Biochemist: The target is 2,3-dihydroxy-2,3-dihydro-p-cumate dehydrogenase: MNTSPMNKPVAIVTGGAQGIGLGLTRALLGAGYAVAMFDLNGEAMDRLVAEAGAQADSLMGVKVDVTAAEQVSAAVAQVAERWKTPDLLVNNAGLTRDKRLVNMSEADWDLVLDVNLKSQFLCAKAVVPGMVEQGFGRIVNISSRAWLGGFGQANYSAAKGGVISLTRTLAIELARHGITANAIAPGAIDTPILAPLSEEQRAKIMATIPVGRIGKPEDIAHAVLMFADPKASYITGQTLYVCGGRSLSSPSA

The starting minibinder is: GLTKEERKAKVNKIVDYLIEFMDLLEISYNEDGEPFSSLFEYADNYDDDDLIAFAEYAERKLAAR

The predicted pose of the binder on its target:
């Protein structure tokens, strides 16, 4: 089957095969996007594409180490060749290596900075030329309330704070090209790491959240879709807490 | 070093802290490159030294709320 480039908007989601990223992938597909997952887990991406049914032509997986500039460049080119210039970049890939400062290795410092911060720069650098040429782009960077500080999180806090600063510079530089850049700081989101918690423990989480429930990846996706909307051209350089009000009742650190 | 029982008690204290204050929903990986499957496994990944310090911090933070 030979298909022409599609009329659908095109999104890249880094870390798109699991956790919040998978929820974002699914929500964007449901909203009519063609979605490219950039992830290290090739088997998960192959399974997701195989299970996509009618949406299979709108979903692709690229096995990419987002800290490797050459792999990122090649992956973005592959998306553009398959479909078209991406309209939306969601920088979601991230990880933690928490340790007290005095015990934190340089290797774990570098890894966390590379995955959580440098990767967002590399992916933005790769998509921006095409977005400039088409006069449209949306960059949504996933940060964390940990940018305000967290015990054992010197590397993670530095990276997530850097994401906010990077987002503001991207917003300034790219605004005249019809490109916006915004950040999201998620709150407590129900992902597999929370699955083993008891109902009593889940109730304790919920008690800290003014809206009275643990968030879902779909809650983050609603914010991504709002920022991605062509009508949202006046919203740029912003950081939005999507946390059910938890940031007001249970500050990080 | 910590006994098995002492370590478990500190892990439980840290998990209580994470439940109340956690926004950390990123995929975190152990030394073998596999994602943690629970908050208990995540907390149990600290060396004894950091586990003691974190549990003390968690206790103070929980008491102050």
């Amino acid at each position: 089957m030979n298909t022409s480039p599609m009329n659908k908007p095109v999104a890249i989601v880094t870390g798109g095969a699991q956790g919040i990223g998978l929820g974002l992938t699914r929500a964007l597909l449901g909203a009519g996007y063609a979605v490219a997952m950039f992830d290290l887990n090739g088997e998960a991406m192959d399974r997701l594409v195989a299970e996509a049914g009618a949406q299979a032509d709108s979903l692709m997986g690229v096995k990419v180490d987002v800290t490797a500039a050459e792999q990122v460049s090649a992956a973005v080119a592959q998306v553009a060749e398959r479909w078209k210039t991406p309209d939306l970049l969601v920088n979601n890939a991230g990880l933690t290596r928490d340790k007290r400062l005095v015990n934190m290795s340089e290797a774990d410092w570098d890894l966390v900075l590379d995955v959580n911060l440098k990767s967002q720069f590399l992916c933005a650098k790769a998509v921006v030329p095409g977005m400039v040429e088409q006069g449209f782009g949306r960059i949504v960077n996933i940060s964390s309330r940990a940018w305000l500080g967290g015990f054992g999180q010197a590397n993670y806090s530095a990276a997530k704070g850097g994401v906010i600063s990077l987002t503001r510079t991207l917003a300034i530089e790219l605004a005249r090209h019809g490109i916006t850049a915004n950040a999201i700081a998620p709150g407590a989101i129900d992902t597999p790491i929370l699955a083993p918690l008891s109902e009593e423990q889940r109730a304790k989480i919920m008690a800290t959240i003014p809206v009275g429930r643990i968030g879902k990846p779909e809650d983050i996706a609603h914010a991504v879709l709002m920022f991605a909307d062509p009508k949202a051209s006046y919203i740029t350089g912003q950081t939005l807490y999507v946390c059910g009000g938890r940031s007001l009742s249970s500050p990080s650190a | 070093g910590l006994t098995k029982e002492e370590r478990k008690a500190k892990v439980n204290k840290i998990v209580d802290y994470l439940i109340e204050f956690m926004d950390l929903l990123e995929i975190s990986y152990n030394e073998d490159g596999e994602p943690f499957s629970s908050l208990f496994e995540y907390a149990d990944n600290y060396d004894d030294d950091d586990l003691i310090a974190f549990a003390e911090y968690a206790e103070r933070k929980l008491a102050a709320r």

All structures here are computer-generated, and the binding effects are predicted from them, not measured.

Assume L25Q+E26D is introduced into the binder. Is binding predicted to drop?

Structural biologist: No, it's predicted to rise, so this becomes the template for the next step. Leucine only grazes the target, whereas Q25 hydrogen-bonds to the backbone of target S143 and rests against S144 and P186. The shorter D26 keeps the hydrogen bond to target Y156 and salt bridge to K160, and adds contact with L95. This pocket seems to suit polar groups, though either mutation could be responsible.

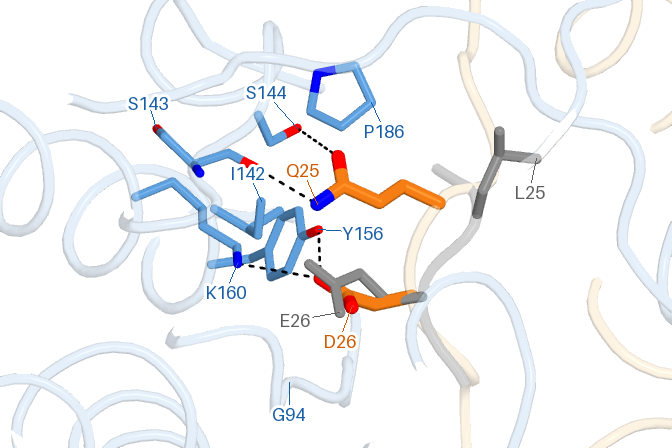
L25Q+E26D, with old side chains gray, new ones orange, and target residues including S143, Y156 and K160 blue. Dashes in these pictures mark polar contacts in a single prediction; the text goes by what most predictions agree on, which may be fewer bonds.

Biochemist: Does F21V+E31D+F36S bring stronger binding than the template's?

Structural biologist: No, predicted binding is about equal, so the template stays. V21 meets target A253 and bonds through its backbone to R145, while D31 pairs with target K99. Lost packing elsewhere, including binder L39 against target I193, may offset these additions.

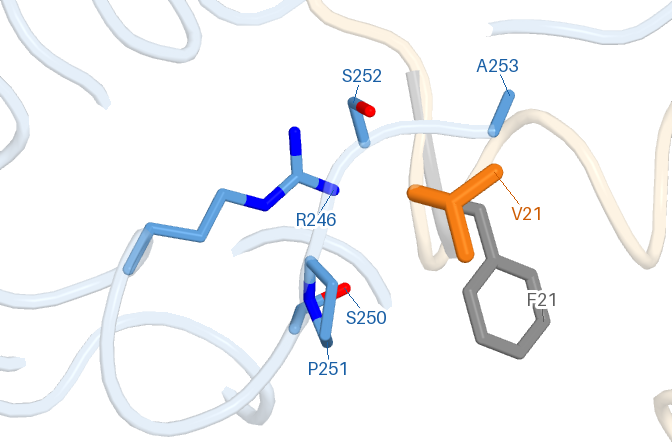
F21V beside target R246, S250 and A253.

Biochemist: Does I19Y+D23W+S37A+Y46H favor or disfavor binding?

Structural biologist: It strongly disfavors predicted binding. W23 lies against target R145 but cannot replace aspartate's salt bridges to R145 and R246, and H46 loses contact with target D98. Removing the negative charge beside those arginines is a plausible cause, though not an isolated one.

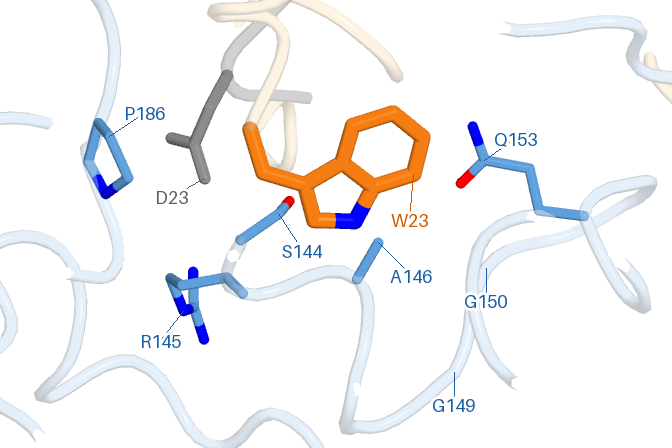
D23W among target R145, A146 and Q153.

Biochemist: Is binding lost with S28T+Y29E+F40E?

Structural biologist: No, a gain is predicted, and this becomes the template. T28 retains hydrogen bonding to target T96 and, with its extra methyl, reaches L95. E29 still touches target L95 and adds a salt bridge to R97, which tyrosine cannot make. E40 only skims target Q201.

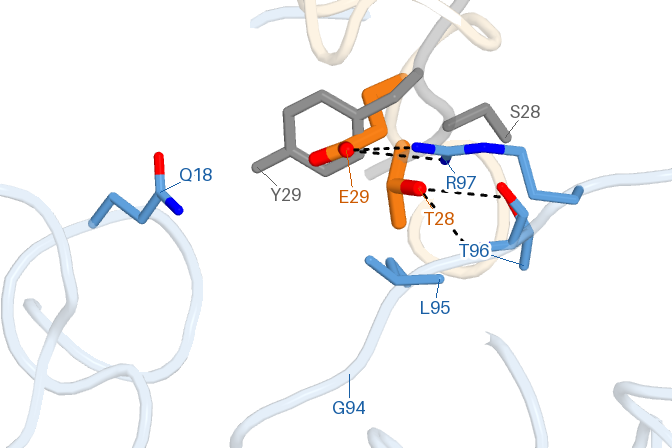
S28T+Y29E along target L95, T96 and R97.

Biochemist: Is D23R+D26T+Y46L+K61A a gain, a loss or neutral?

Structural biologist: A large predicted loss. With its charge reversed, R23 leaves target R145 and R246 for D98. T26 gives up hydrogen bonds to target S144 and Y156, L46 scarcely reaches target D98, and A61 loses target A253. Several of these changes could contribute.

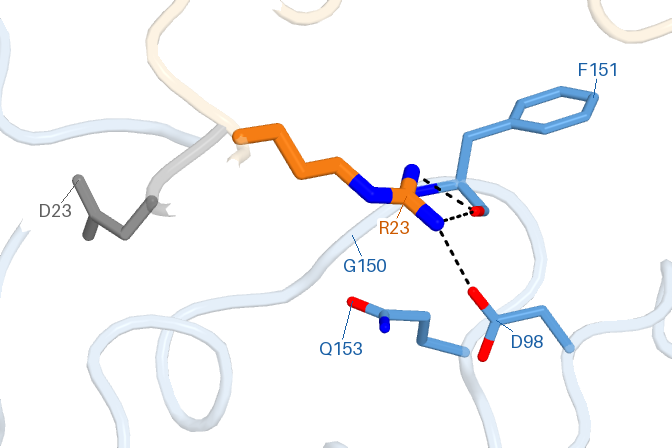
D23R near target D98, F151 and Q153, with the old binder laid onto the new pose.

Biochemist: What does F36P+A53V do to affinity?

Structural biologist: It lowers predicted affinity. P36 settles against target I193 and V53 reaches target F151, but binder Y46 loses target D98, and binder D50 loses its bond to the backbone of target R100. Perhaps the bulkier valine or rigid proline disturbs the fit.

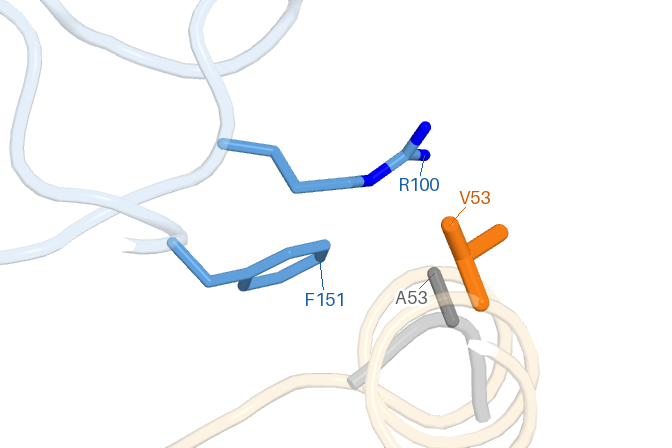
A53V beside target R100 and F151.

Biochemist: Suppose L24M+E31D+Y46F+D47N goes in. Is binding predicted to drop?

Structural biologist: No, it's predicted to rise, and these mutations join the template. D31 forms salt bridges with target R97 and K99, although the target's acidic D108 remains close. M24 and F46 preserve contacts with target L194 and D98 respectively, and N47 stays peripheral. The charge pairing may help, but E31D also appears in the neutral second step.

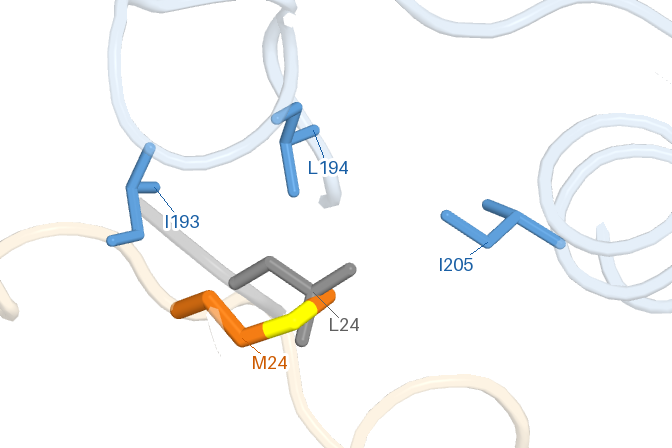
L24M near target I193, L194 and I205.

Biochemist: Does M22L+S38E strengthen binding over the template?

Structural biologist: No, predicted binding weakens sharply. L22 keeps the backbone bond to target R246, and E38 hardly meets the target. Binder Q25 and D26 shift partners, but the contacts don't readily explain so large a loss.

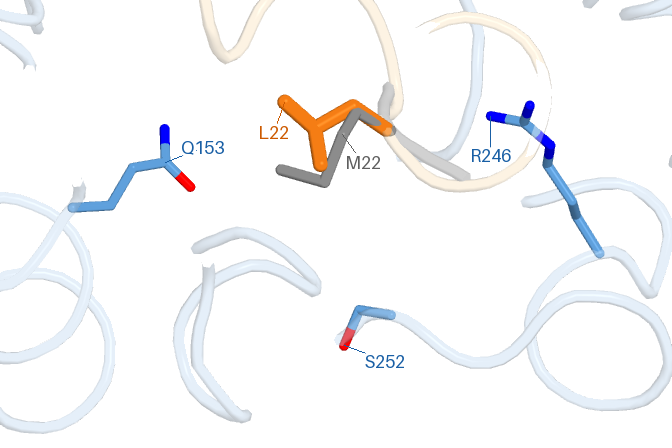
M22L near target Q153, R246 and S252.

Biochemist: Comment on whether M24I+Q25N+E29P+E40P favors binding.

Structural biologist: It heavily disfavors it in the prediction. I24 loses target L194, the shorter N25 trades target S143 and P186 for I20 and G187, and P29 forfeits the salt bridge to target R97. P40 may also distort the binder's second helix, since proline lacks a backbone hydrogen-bond donor.

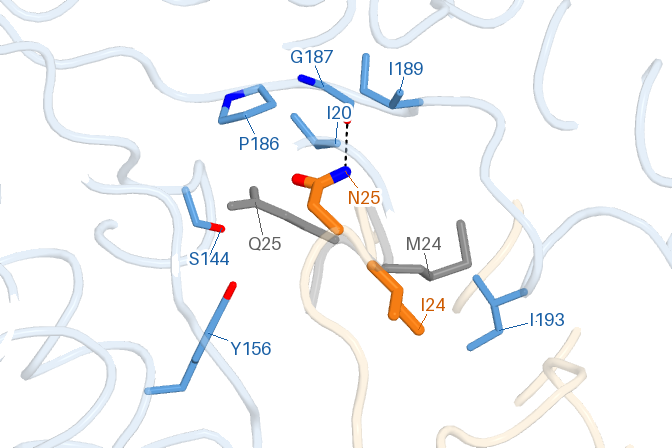
M24I+Q25N among target I20, G187 and I193.

Biochemist: Is binding lost with I19L+D26F?

Structural biologist: Yes, predicted binding declines. L19 preserves isoleucine's contacts and adds target L197. F26 fits against target Y156 and K160, but its ring offers neither the hydrogen bond nor the salt bridge, suggesting that filling this space is not enough.

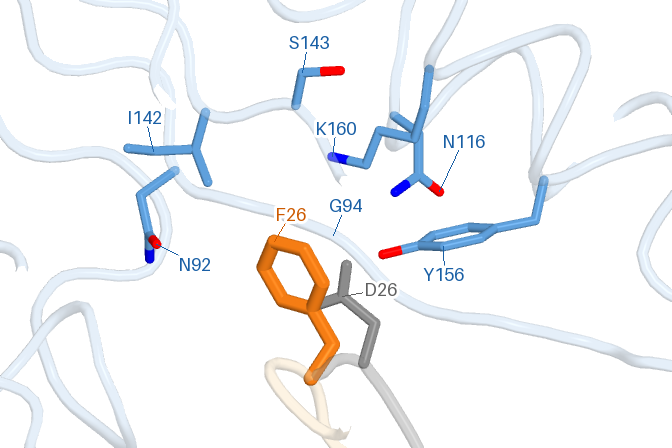
D26F among target G94, Y156 and K160.

Biochemist: Would you label M22K+D50Q a gain, a loss or neutral?

Structural biologist: Neutral, by prediction, so the template stands. K22 adds a hydrogen bond to target Q153. Q50 loses the salt bridge to target R100 and hydrogen bond to N103, yet keeps the packing and the bond to R100's backbone. These effects may balance.

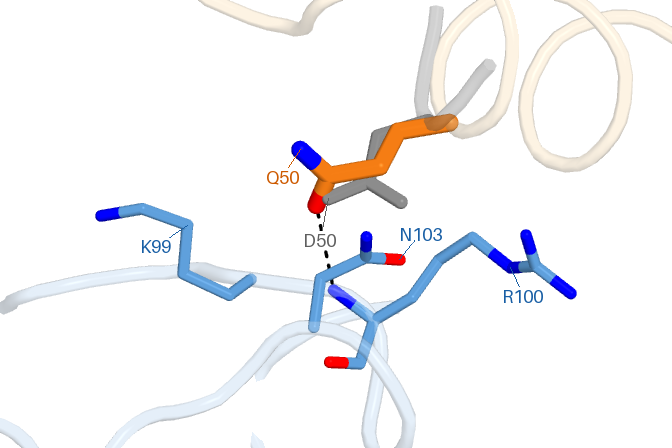
D50Q beside target K99, R100 and N103.

Biochemist: How does I27A+D49N affect affinity?

Structural biologist: Predicted affinity falls steeply. A27 makes a backbone bond with target T96 but loses isoleucine's contact with I193, and binder L39 leaves I193 too. N49 gains a backbone bond to target R100 while removing a negative charge near it. Either lost hydrophobic packing or lost charge could matter.

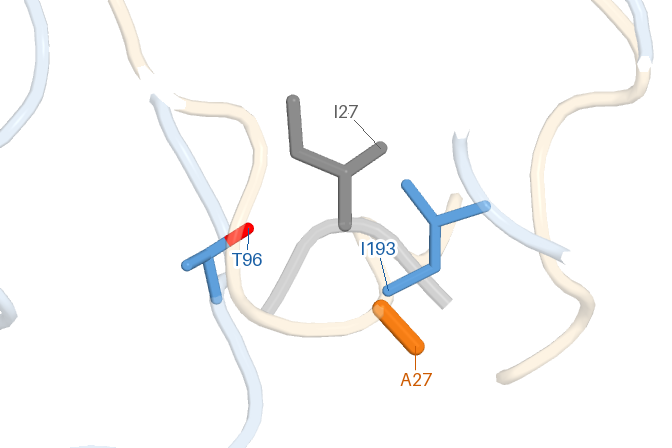
I27A with target T96 and I193.

Biochemist: Assume F21H+L39Y+Y42H is introduced. Is a drop predicted?

Structural biologist: Yes, a large drop is predicted. H21 stays marginal, Y39 loses leucine's close fit against target I193, and H42 moves its hydrogen bond from target D98 to T96. This again hints that I193 needs covering, without proving it.

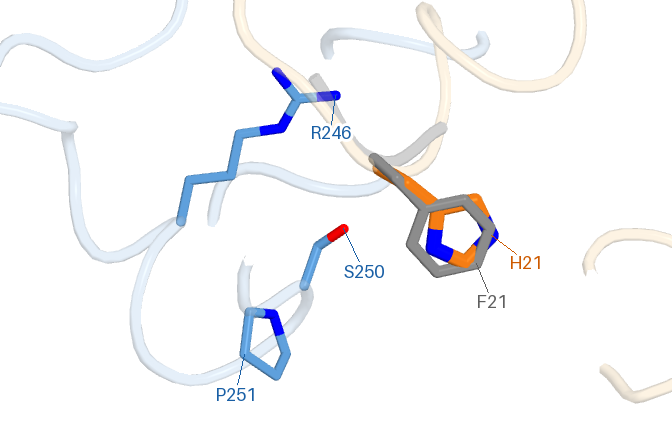
F21H near target R246, S250 and P251.

Biochemist: Does V15Q+I19Y+D50M+K61R bind more strongly than the template?

Structural biologist: No, predicted binding is far weaker, and the binder cannot be placed reliably, so its new contacts are unknown. In the template, I19 nestles against target Q201, K204 and I205, and D50 makes polar bonds that methionine couldn't reproduce. Both variants with I19Y fare badly, but each carries other mutations.

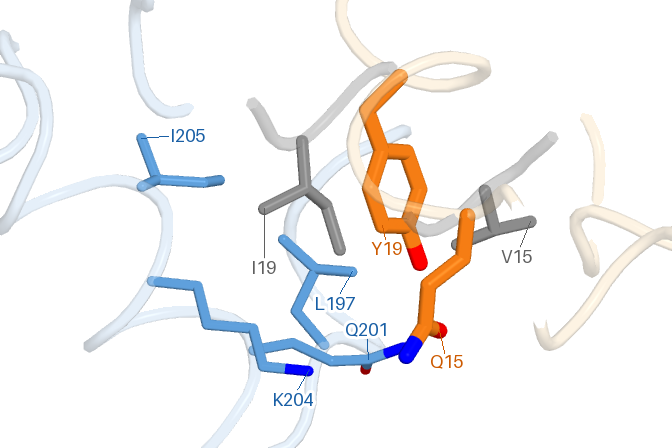
V15Q+I19Y near target Q201, K204 and I205, with the variant laid onto the template's pose.

Biochemist: Does F36M+Y57M favor or disfavor binding?

Structural biologist: It disfavors predicted binding. M36, like phenylalanine, only brushes target I193. M57 still meets target F151 but loses the hydrogen bond to A253, and binder D26 loses backbone bonding to target T96. Which change matters is unclear.

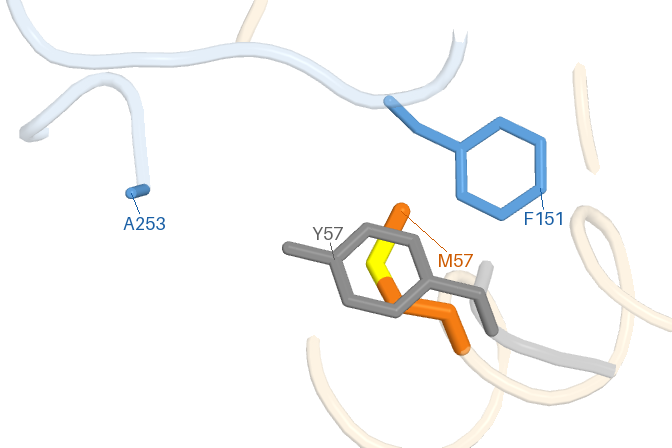
Y57M beside target F151 and A253.

Biochemist: Is binding lost with L18A+S37E?

Structural biologist: No, it's predicted to improve, and both mutations enter the template. Before and after, these positions only graze target R246 and P196 respectively, so contacts don't explain the gain. Binder Y57 even loses its hydrogen bond to target A253, suggesting that bond is dispensable.

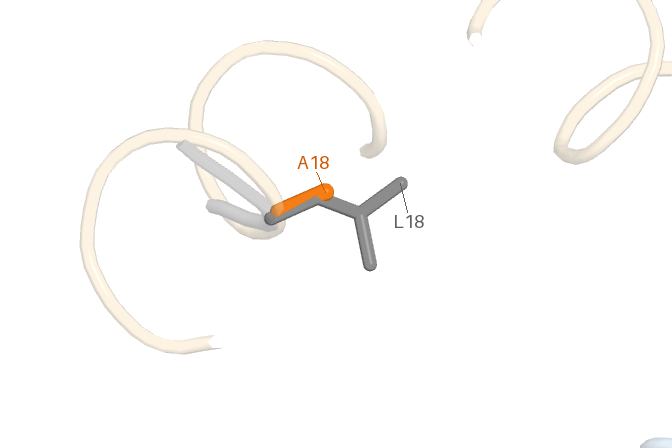
L18A, with no target residue close enough to draw.

Biochemist: Gain, loss or neutral for K4P+V11T+Q25S+D31Y?

Structural biologist: A large predicted loss. S25 appears too short for glutamine's contacts with target S143, S144 and P186. Y31 exchanges the salt bridge to target K99 for packing against R97 and a hydrogen bond to D108. P4 and T11 lie off the interface but might destabilize the binder's first helix.

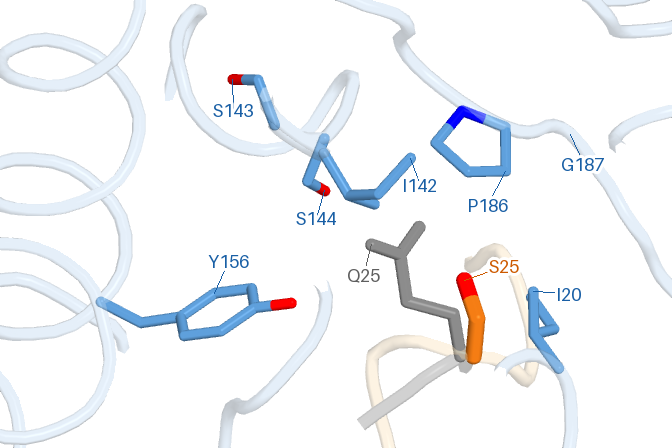
Q25S among target S143, S144 and P186.

Biochemist: What does D49Y+D50W do to affinity?

Structural biologist: It greatly lowers predicted affinity, leaving no trustworthy model of the complex. The template's D50 bonds to target R100 and N103, with binder D49 nearby. Large aromatics remove both charges and may not fit there.

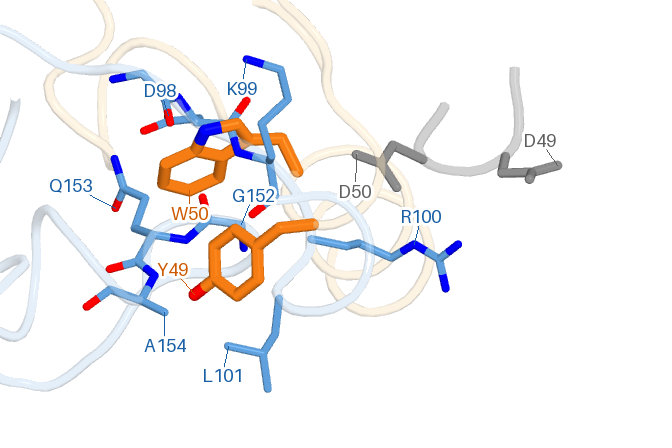
D49Y+D50W near target K99, R100 and L101, with the variant laid onto the template's pose.

Biochemist: Which design comes out best overall?

Structural biologist: The one carrying L18A+L24M+Q25 and the other retained changes, in full L18A+L24M+L25Q+E26D+S28T+Y29E+E31D+S37E+F40E+Y46F+D47N. It is predicted to bind far better than the start, with a confidently modelled interface: GLTKEERKAKVNKIVDYAIEFMDMQDITENDDGEPFESLEEYADNFNDDDLIAFAEYAERKLAAR

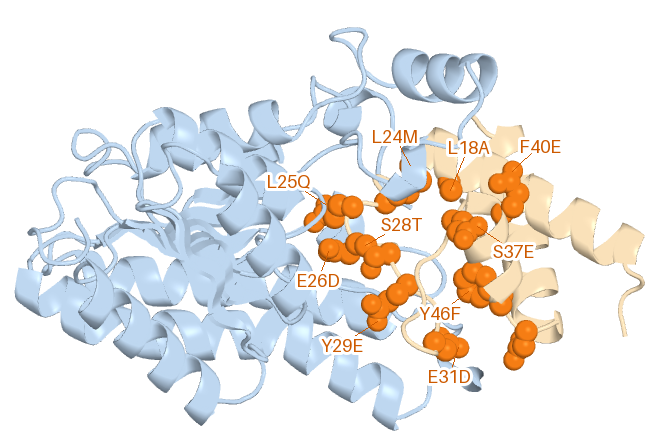
The final complex, with the target pale blue, the binder pale orange and mutated side chains as orange spheres.

Biochemist: What does this target want from a binder?

Structural biologist: Since the mutations come in groups, individual preferences are inferences. The predictions favor an acidic binder loop facing the target's positive charges: D23 against R145 and R246, D26 against K160 and the neighboring Y156, E29 against R97, and D31 against K99. They also favor glutamine at binder position 25, long enough to reach the backbone of target S143.

Around that loop, they favor aliphatic side chains: binder I19 against target I205, M24 against target L194, and I27 and L39 against target I193. Binder aromatics Y42 and F46 cover target D98, while F54 and Y57 cover target F151. Binder position 50 suits aspartate beside target R100 and N103, with glutamine apparently tolerated, and the binder's backbone at 19, 20 and 22 holds target R246.

The predictions argue against removing the acids at binder positions 23 and 26, shortening 25 or 27, placing large aromatics at 19, 39, 49 or 50, and putting proline in helices. Even peripheral mutations deserve checking, since they accompany both predicted gains and steep losses.